User: I have two sequences and want to learn from them which changes make a binder better.
Target, DUF7832 domain-containing protein from Gammaproteobacteria: MSKTYAKLQLHGEDRNAEKLGAYIAWLIANDLMSDYQIKVCGADIAMVRMQAMTGPAFLTTVLDGEFKQSQLNDLGQLFSEHYFMTDKYTEDYGSCQYEGDDEWHRFDELSPKISAAFRLWKQPATKKGMAKIIQFPFGKKR
Starting antibody, heavy-chain variable domain then light-chain variable domain: VH: EVQLVESGGGLIQPGGSLRLSCAASGLTLKYYVVSWVRQAPGKGLEWVSVIPVAPPLGYADSVKGRFTISRDNSKNTLYLQMNSLRAEDTAVYYCARVFYRRFSWGQGTLVTVSS VL: DIQMTQSPSSLSASVGDRVTITCQASQDISRNLNWYQQKPGKAPKLLIYDASKLQTGVPSRFSGSGSGTDFTFTISSLQPEDIATYYCQQSSVLPYTFGQGTRLEIK

Backbone model:
């Protein structure tokens, strides 16, 4: 059974359609969706990539109100565990100044922050610090 | 309870203009794909326009350049601006919201284009 | 746009009969097909979604099957209240398009 990363909330104080939708749009723009999702909803993915459909609309139309591990490829899963499932995404989302209703204006401000986090996470350990390179499990480098 | 209520239909002469409204309650329209679908008397269902889909992809060929779909999020209302109306535009116009690949329908509003 | 071809265009049957309606898509739509019932003067009502799943509150005499391009809708034992026009709709690629409809009448 696939792990659920988030459930869509459309009402009340816990509304997350904009926050979750923007992240999904970024994942789509960066080719992090699973082969299965591309196969079954490739046309919808293409519409989001072209900004012809918003992230919230993709969530309500295509996804079953749940953002799940199985919807992402391996790289997308690893990054989402590091970034989305921790405080990091919430911090970057909260740092944005835009408060309006234009999802693509929000995305223009937010997307560079997510991309910067993705680049930093992907860097070799030598650029992040030497501690990870020095620590070898079982004495082997792998 | 989710409700979609269409209004603005009526009798109009060819070449005229009309604006349809679809007021939503029990849901926030901006989060959904929403469509206008029409049905001429005694005929089948025909999609007309869909939002949010970038032009020209969001319009049926028969209405491109004449009809404009829009949404006012502050009023939670969908609009269809219909210009240069023709007799073949005579139909009941439904507002339909997509959720999980399924339509939820309003009651429809009748547009009659006749001399 | 995906073209949906529905057959037959009209059908007469007796109460208690098994009724079958078919729908063909112009391309593979997987299981992304819905069936709607429309009674005169009313908006369409969803009966079947995802090719074979019964909408809540819909009687079990209604069923659907198929995948890919060929789909079947069945009423196992026709009831008088089932007089309506039935439409298939693909839900794979926006815009979601409809079959031409099947008018069902009681003999």
């Amino acid at each position: 059974m696939s792990k659920t990363y988030a459930k869509l909330q459309l009402h009340g104080e816990d509304r997350n359609a904009e926050k979750l939708g923007a992240y999904i749009a970024w994942l789509i723009a960066n080719d992090l969706m699973s082969d299965y999702q591309i196969k079954v909803c490739g046309a919808d993915i293409a519409m989001v990539r072209m900004q012809a459909m918003t992230g919230p609309a993709f969530l309500t139309t295509v996804l079953d109100g749940e953002f799940k591990q199985s919807q992402l490829n391996d790289l997308g899963q690893l990054f989402s565990e590091h970034y989305f499932m921790t405080d990091k995404y919430t911090e970057d989302y909260g740092s944005c100044q835009y408060e309006g209703d234009d999802e693509w204006h929000r995305f223009d401000e937010l997307s560079p922050k997510i991309s910067a986090a993705f680049r930093l996470w992907k860097q070799p350990a030598t650029k992040k610090g030497m501690a990870k390179i020095i620590q070898f499990p079982f004495g082997k480098k792998r | 309870e989710v409700q979609l209520v269409e209004s603005g239909g009526g009798l109009i002469q060819p070449g005229g203009s009309l604006r349809l409204s679809c007021a939503a309650s029990g849901l926030t329209l901006k989060y959904y794909v929403v469509s206008w679908v029409r049905q001429a008397p005694g005929k089948g269902l025909e999609w007309v326009s869909v939002i949010p889909v970038a032009p020209p992809l969001g319009y049926a060929d028969s209405v491109k350049g004449r009809f404009t779909i829009s949404r006012d999020n502050s009023k939670n209302t969908l609009y269809l601006q219909m210009n240069s109306l023709r007799a073949e535009d005579t139909a009941v116009y439904y507002c339909a919201r997509v959720f999980y690949r399924r339509f939820s329908w309003g009651q429809g509003t009748l547009v009659t284009v006749s001399s | 746009d995906i073209q949906m071809t529905q057959s037959p265009s009209s059908l007469s049957a007796s109460v208690g009969d098994r009724v079958t309606i078919t729908c063909q898509a112009s391309q593979d739509i997987s299981r992304n097909l819905n069936w709607y019932q429309q009674k005169p003067g009313k908006a369409p009502k969803l009966l079947i979604y995802d090719a074979s799943k019964l909408q809540t509150g819909v009687p079990s005499r209604f069923s659907g099957s198929g995948s890919g391009t060929d789909f079947t809708f069945t009423i196992s034992s026709l009831q008088p209240e089932d007089i309506a026009t039935y439409y298939c709709q693909q839900s794979s690629v926006l815009p979601y398009t409809f079959g031409q409809g099947t008018r069902l009448e009681i003999k």
Where do they meet?

Advisor: All of what follows, structures and outcomes alike, is computed by structure prediction; none of it is measured. Numbering is sequential along each chain.

The modelled site joins helical residues of the target, including Ala17, Glu18, Asp44, Met47, Thr60 and Thr61, to loop residues such as Leu10, Ala52, Asp64 and Asp101. In heavy-chain CDR-H1, Lys30 forms salt bridges with target Glu18 and Asp101, Tyr31 lies against Leu10, Ala17 and Glu18, and Tyr32 meets Thr60. In CDR-H2, Val53 touches Met47 and Ala54 touches Ala52. In CDR-H3, Phe99 and Tyr100 cover Thr60 to Asp64, while Arg101 forms a salt bridge with Asp44. Light-chain Val93 and Leu94 reach Ala43 and Met47. This is the first working design.

User: Take CDR-H3 first. What happens with heavy-chain F99S + Y100H?

Advisor: Predicted affinity falls sharply, so the working design stays. Phe99 had rested on target Thr60, and Ser99 makes no steady contact. Tyr100 had touched Leu63 and Asp64 and shared a backbone-to-backbone hydrogen bond with Thr60; His100 keeps only Asp64, now with a hydrogen bond. Pro52 gains a contact with Thr54. The likely cost is lost aromatic surface, though the pair cannot say which change matters more.

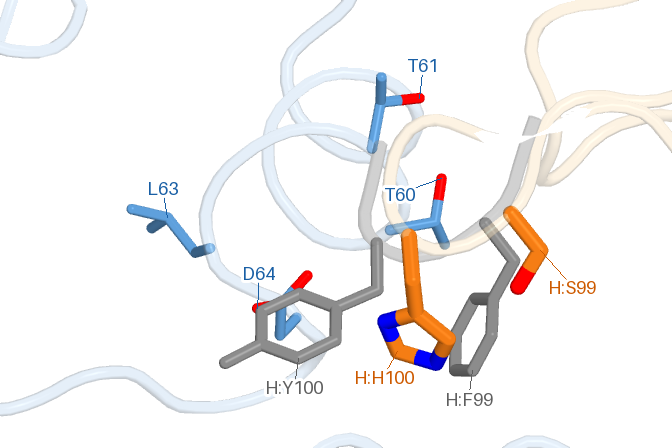
Close-up of heavy-chain F99S + Y100H, with the old side chains gray, the new ones orange, and target Thr60, Thr61, Leu63 and Asp64 blue. Here and below, any dashes link polar atoms that lie close in one sampled model; the text counts only contacts that most of the models share.

User: And Y100S alone, with Phe99 left in place?

Advisor: This candidate is disfavored by the calculation, plainly but less severely, and is not carried forward. Ser100 keeps the backbone hydrogen bond with target Thr60, adds one with Thr61, and hydrogen-bonds to Asp64. It loses Leu63, while Phe99 gains contact with Asp64. More hydrogen bonds do not rescue it; perhaps serine is simply too small to replace what tyrosine covers.

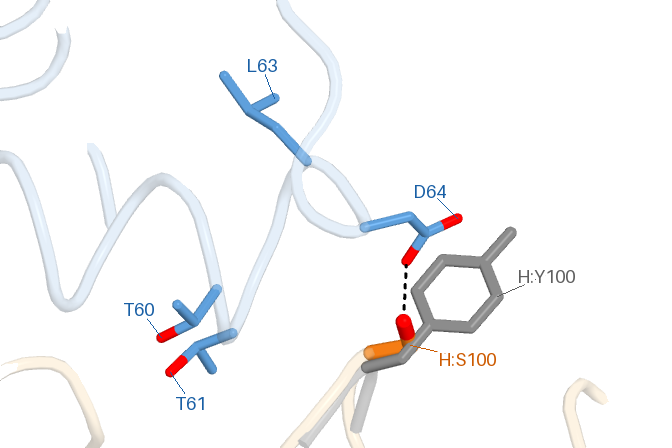
Close-up of heavy-chain Y100S, with target Thr60, Thr61, Leu63 and Asp64 drawn.

User: Moving to CDR-H1, what does Y32M do?

Advisor: It is predicted to weaken binding by a large margin, leaving the working design unchanged. Tyr32 lies against target Thr60, whereas Met32 makes only slight contact with Thr60 and Leu10. Next to it, Tyr31 trades Leu10 for Pro56. Methionine is also sizeable and nonpolar, so the aromatic ring itself may be what counts here.

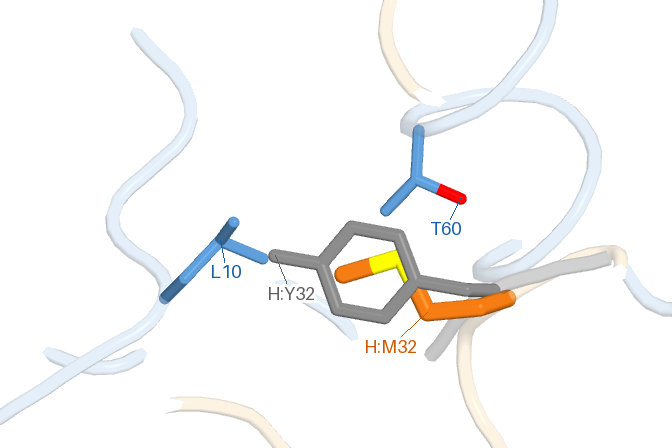
Close-up of heavy-chain Y32M, with target Leu10 and Thr60 drawn.

User: What if the side chain goes entirely, as in Y32G?

Advisor: Predicted binding is again far weaker, and the change is dropped. Glycine has no side chain to replace the tyrosine's contact with target Thr60, and the prediction no longer places this residue reliably, so its new surroundings can't be read. Together with methionine's result, this suggests that position 32 needs its aromatic ring.

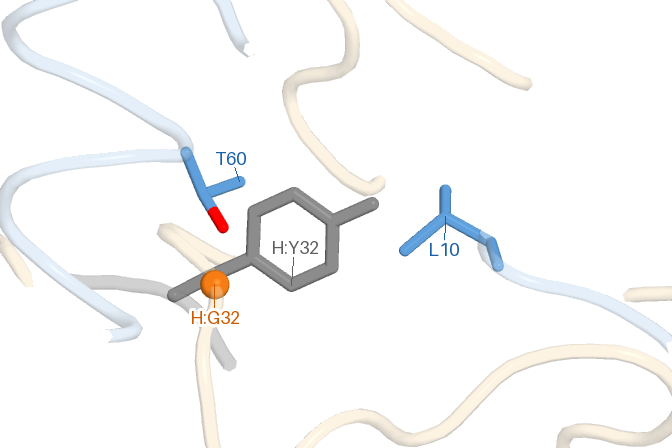
Close-up of heavy-chain Y32G, with target Leu10 and Thr60 drawn.

User: Now a pair across two loops: K30R in CDR-H1 + Y100K in CDR-H3, both heavy-chain.

Advisor: This candidate is favored by the calculation and becomes the working design. Arg30 keeps the salt bridge with target Glu18, takes up another with Glu103, and still touches Asp101. Lys100 retains the backbone hydrogen bond with Thr60 and forms a salt bridge with Asp64, giving up Tyr100's contact with Leu63. Val33 also loses its firm contact with Thr61. Positive charge facing acidic residues probably helps, but the two changes arrive together and their shares are unknown.

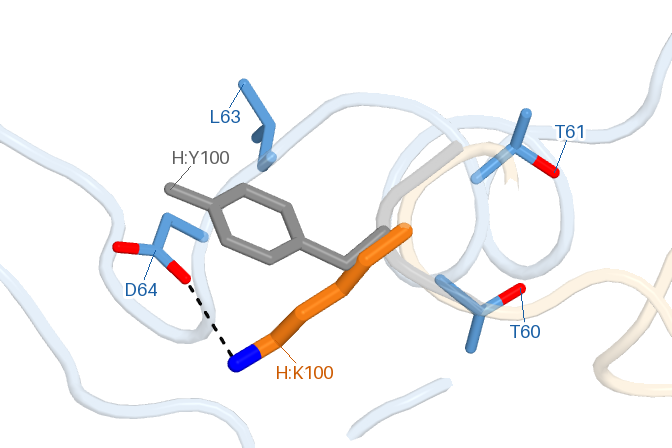
Close-up of heavy-chain Y100K, with target Thr60, Thr61, Leu63 and Asp64 drawn.

User: From that new working design, how does heavy-chain T28D + R101Y fare?

Advisor: Predicted affinity drops steeply, and neither change is kept. Thr28, in CDR-H1, had only slight contact with target Leu10 and Arg15. Arg101, in CDR-H3, had a salt bridge with Asp44 and a backbone-to-backbone hydrogen bond with Thr61. Neither new residue is placed dependably. Tyrosine cannot supply arginine's positive charge, a plausible part of the loss, but the cost of Asp28 is not separated from it.

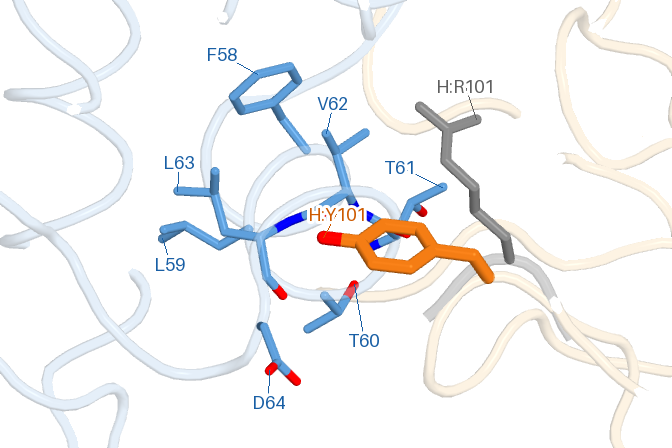
Close-up of heavy-chain R101Y, the variant laid onto the earlier design's pose, with target Phe58 through Asp64 drawn.

User: What about the light-chain, with Y96H in CDR-L3?

Advisor: The calculation disfavors it strongly, so Tyr96 remains. Yet the contacts do not explain why: Tyr96 only grazes target Thr61, and so does His96. The prediction is sensitive to this position for a reason the listed contacts don't show.

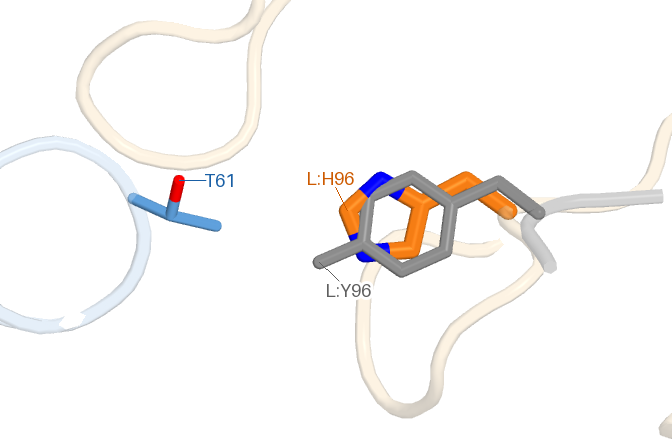
Close-up of light-chain Y96H, with target Thr61 drawn.

User: Next, one change on each chain: heavy-chain V53L + light-chain V93N.

Advisor: Predicted binding is much weaker, and the working design holds. Val53, in CDR-H2, had touched target Met47; Val93, in CDR-L3, had touched Ala43. Neither replacement gets a trustworthy position. Asparagine is more polar than valine, a poor match for alanine, and leucine is bulkier than valine. Either could contribute, and this candidate cannot divide the blame.

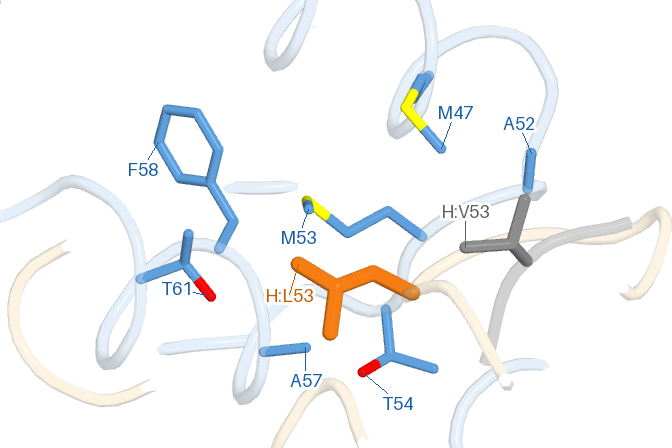
Close-up of heavy-chain V53L, the variant laid onto the earlier design's pose, with target Met47, Ala52, Met53, Thr54, Ala57, Phe58 and Thr61 drawn.

User: And heavy-chain Y31D + V53P?

Advisor: That pair is predicted to weaken binding greatly and goes no further. In the working design, Tyr31 touches target Leu10, Ala17, Glu18 and Pro56, hydrogen-bonds to Glu18, and uses its backbone to hydrogen-bond with Ala57 and Thr60. Val53 rests on Met47. Neither new residue is modelled with confidence. Aspartate is smaller than tyrosine and would bring negative charge near Glu18, a likely handicap, though proline's share remains unknown.

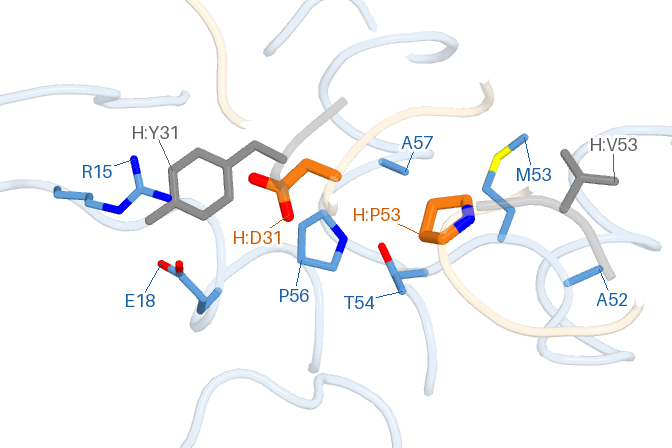
Close-up of heavy-chain Y31D + V53P, with target Arg15, Glu18, Ala52, Met53, Thr54, Pro56 and Ala57 drawn.

User: Beside it in CDR-H2, what does A54V do?

Advisor: Predicted affinity falls a long way, and Ala54 is retained. This alanine sits against target Ala52, small residue to small residue. Val54 has no settled placement in the model. Valine is only modestly larger and just as nonpolar, so limited room is a reasonable inference, but not one the model shows directly.

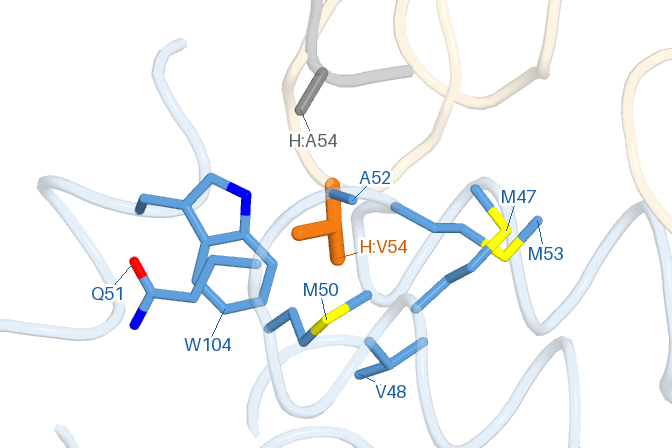
Close-up of heavy-chain A54V, the variant laid onto the earlier design's pose, with target Met47, Val48, Met50, Gln51, Ala52, Met53 and Trp104 drawn.

User: Back to light-chain CDR-L3: S92K?

Advisor: Predicted binding is essentially unchanged, so the working design keeps its serine. Ser92 makes only slight contact with target Asp44. Lys92 instead hydrogen-bonds through its side chain to the backbone of Val40. The extra hydrogen bond brings no predicted gain, and no salt bridge with Asp44 appears, despite lysine's charge.

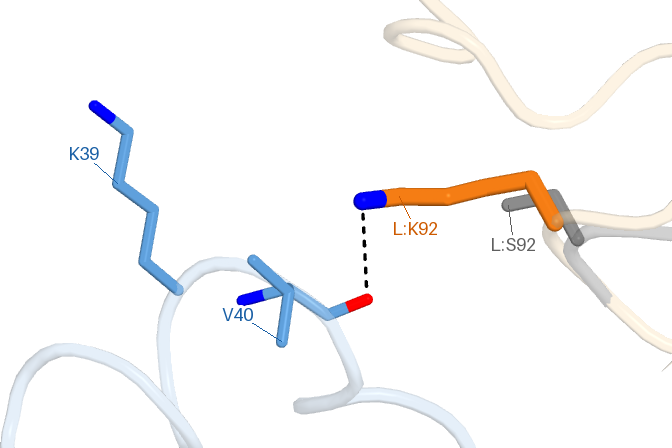
Close-up of light-chain S92K, with target Lys39 and Val40 drawn.

User: Now heavy-chain V53L + F99Y.

Advisor: The calculation disfavors this candidate heavily, and it is set aside. Val53 had its contact with target Met47, and Phe99 its contact with Thr60; Leu53 and Tyr99 both lack a dependable placement. Tyrosine keeps the ring but adds a polar hydroxyl, while leucine adds bulk. Either might be at fault, since the two are not tested apart here.

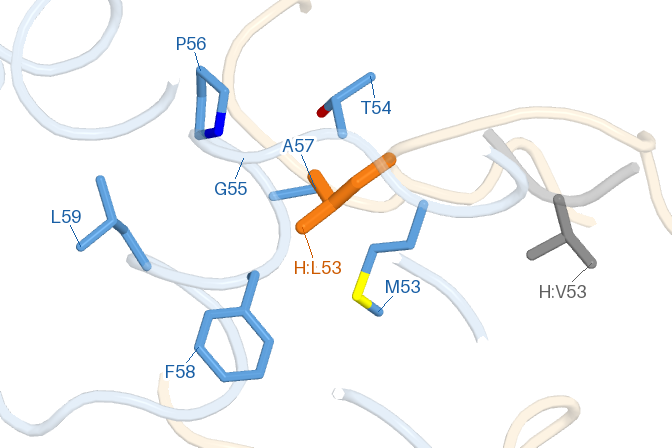
Close-up of heavy-chain V53L, the variant laid onto the earlier design's pose, with target Met53 through Leu59 drawn.

User: What does R101N do on its own?

Advisor: It is predicted to weaken binding severely, so Arg101 stays. Arginine's salt bridge with target Asp44 and its backbone hydrogen bond with Thr61 are the contacts at stake, and Asn101 is not placed reliably. Asparagine is polar but uncharged, so it cannot restore the salt bridge. That fits the tyrosine result at this position too.

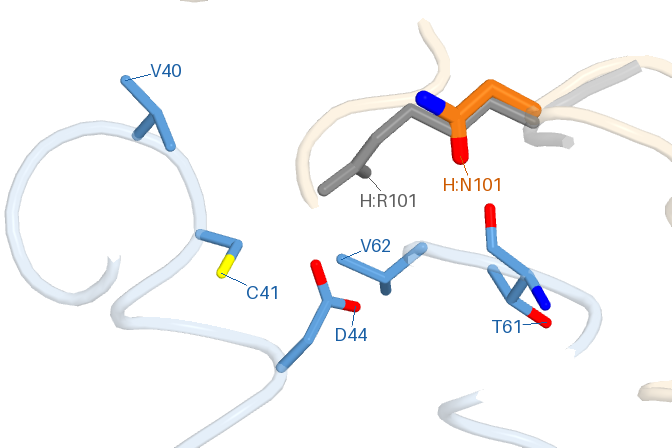
Close-up of heavy-chain R101N, the variant laid onto the earlier design's pose, with target Val40, Cys41, Asp44, Thr61 and Val62 drawn.

User: And V53G, also on the heavy-chain?

Advisor: Predicted binding is stronger, and this candidate becomes the working design. Gly53 gives up Val53's contact with target Met47 and only brushes Ala52 and Thr54. Its neighbor Pro52 now reaches Met47 and Met53 and forms a backbone-to-backbone hydrogen bond with Thr54, while Ala54 loses Ala52. Removing the side chain may let the loop sit closer, with the neighbor more than replacing what is lost.

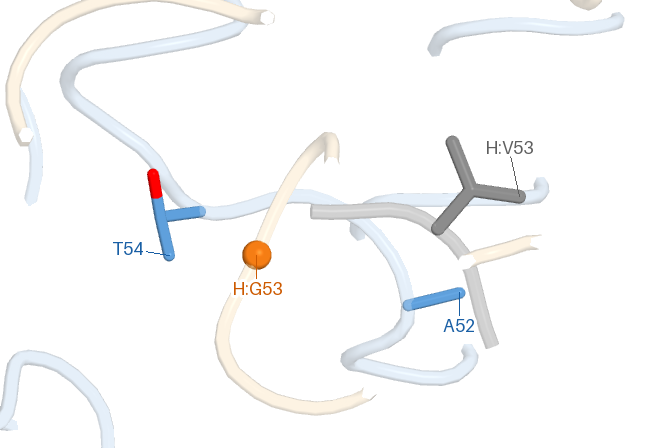
Close-up of heavy-chain V53G, the old binder laid onto the new pose, with target Ala52 and Thr54 drawn.

User: From there, what about V33R in CDR-H1?

Advisor: Predicted affinity falls sharply, and Val33 is kept. It makes only light contact with target Met53, Ala57 and Thr61, and Arg33 has no reliable position. Arginine is much larger and charged, which probably suits these mostly nonpolar surroundings badly.

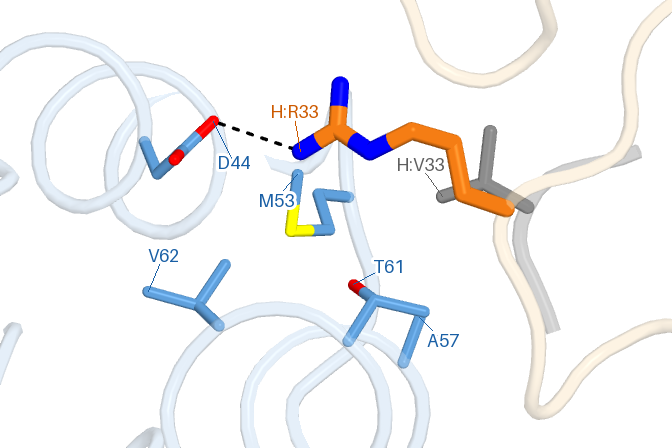
Close-up of heavy-chain V33R, with target Asp44, Met53, Ala57, Thr61 and Val62 drawn.

User: Which design stands at the end?

Advisor: The best is the starting antibody with heavy-chain K30R + Y100K + V53G, and its predicted binding is far stronger than the start's.
Final design, heavy-chain then light-chain: VH: EVQLVESGGGLIQPGGSLRLSCAASGLTLRYYVVSWVRQAPGKGLEWVSVIPGAPPLGYADSVKGRFTISRDNSKNTLYLQMNSLRAEDTAVYYCARVFKRRFSWGQGTLVTVSS VL: DIQMTQSPSSLSASVGDRVTITCQASQDISRNLNWYQQKPGKAPKLLIYDASKLQTGVPSRFSGSGSGTDFTFTISSLQPEDIATYYCQQSSVLPYTFGQGTRLEIK

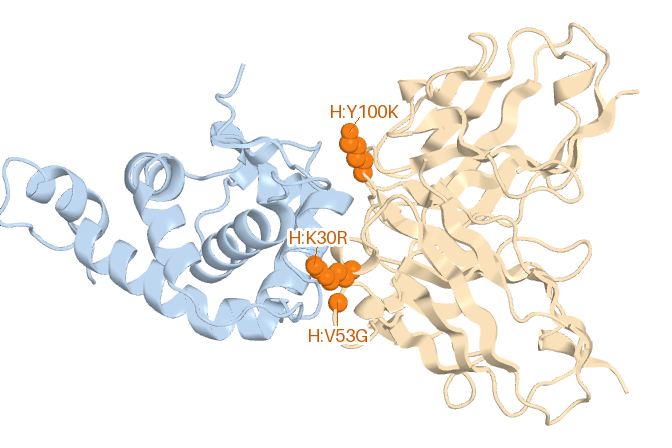
The whole final complex, target pale blue and binder pale orange, with the side chains that differ from the start as orange spheres.

User: So what does this target want from a binder?

Advisor: The predictions favor positive charge where the target is acidic. On the heavy-chain, Arg101 facing Asp44 is the clearest case, since both uncharged replacements fare far worse, one of them tested alone. Arg30 near Glu18 and Glu103, and Lys100 near Asp64, fit the same idea, but were only tested together. At position 100, serine alone does worse than tyrosine.

They also favor aromatic side chains in the middle of the site. Tyr32 against Thr60 tolerates neither methionine nor glycine. Tyr31 and Phe99 look valuable too, though they were changed only alongside other residues. Light-chain Tyr96 is best left alone, for reasons the contacts leave open.

In CDR-H2, small residues do best: glycine at 53, which leaves Pro52 to meet Met47 and Met53, and alanine at 54. Leucine and proline at 53 appear only in losing pairs, so their own cost is uncertain. Val33 should stay small and nonpolar. Light-chain Val93 and Leu94 supply nonpolar contacts to Ala43 and Met47, but Val93 was changed only in a pair and Leu94 never.

What to avoid, then, is losing the charge at 101, the ring at 32, or the compactness at 33 and 54. Nor is an added hydrogen bond a reliable sign of gain: serine at heavy-chain 100 and lysine at light-chain 92 each make one without any predicted improvement.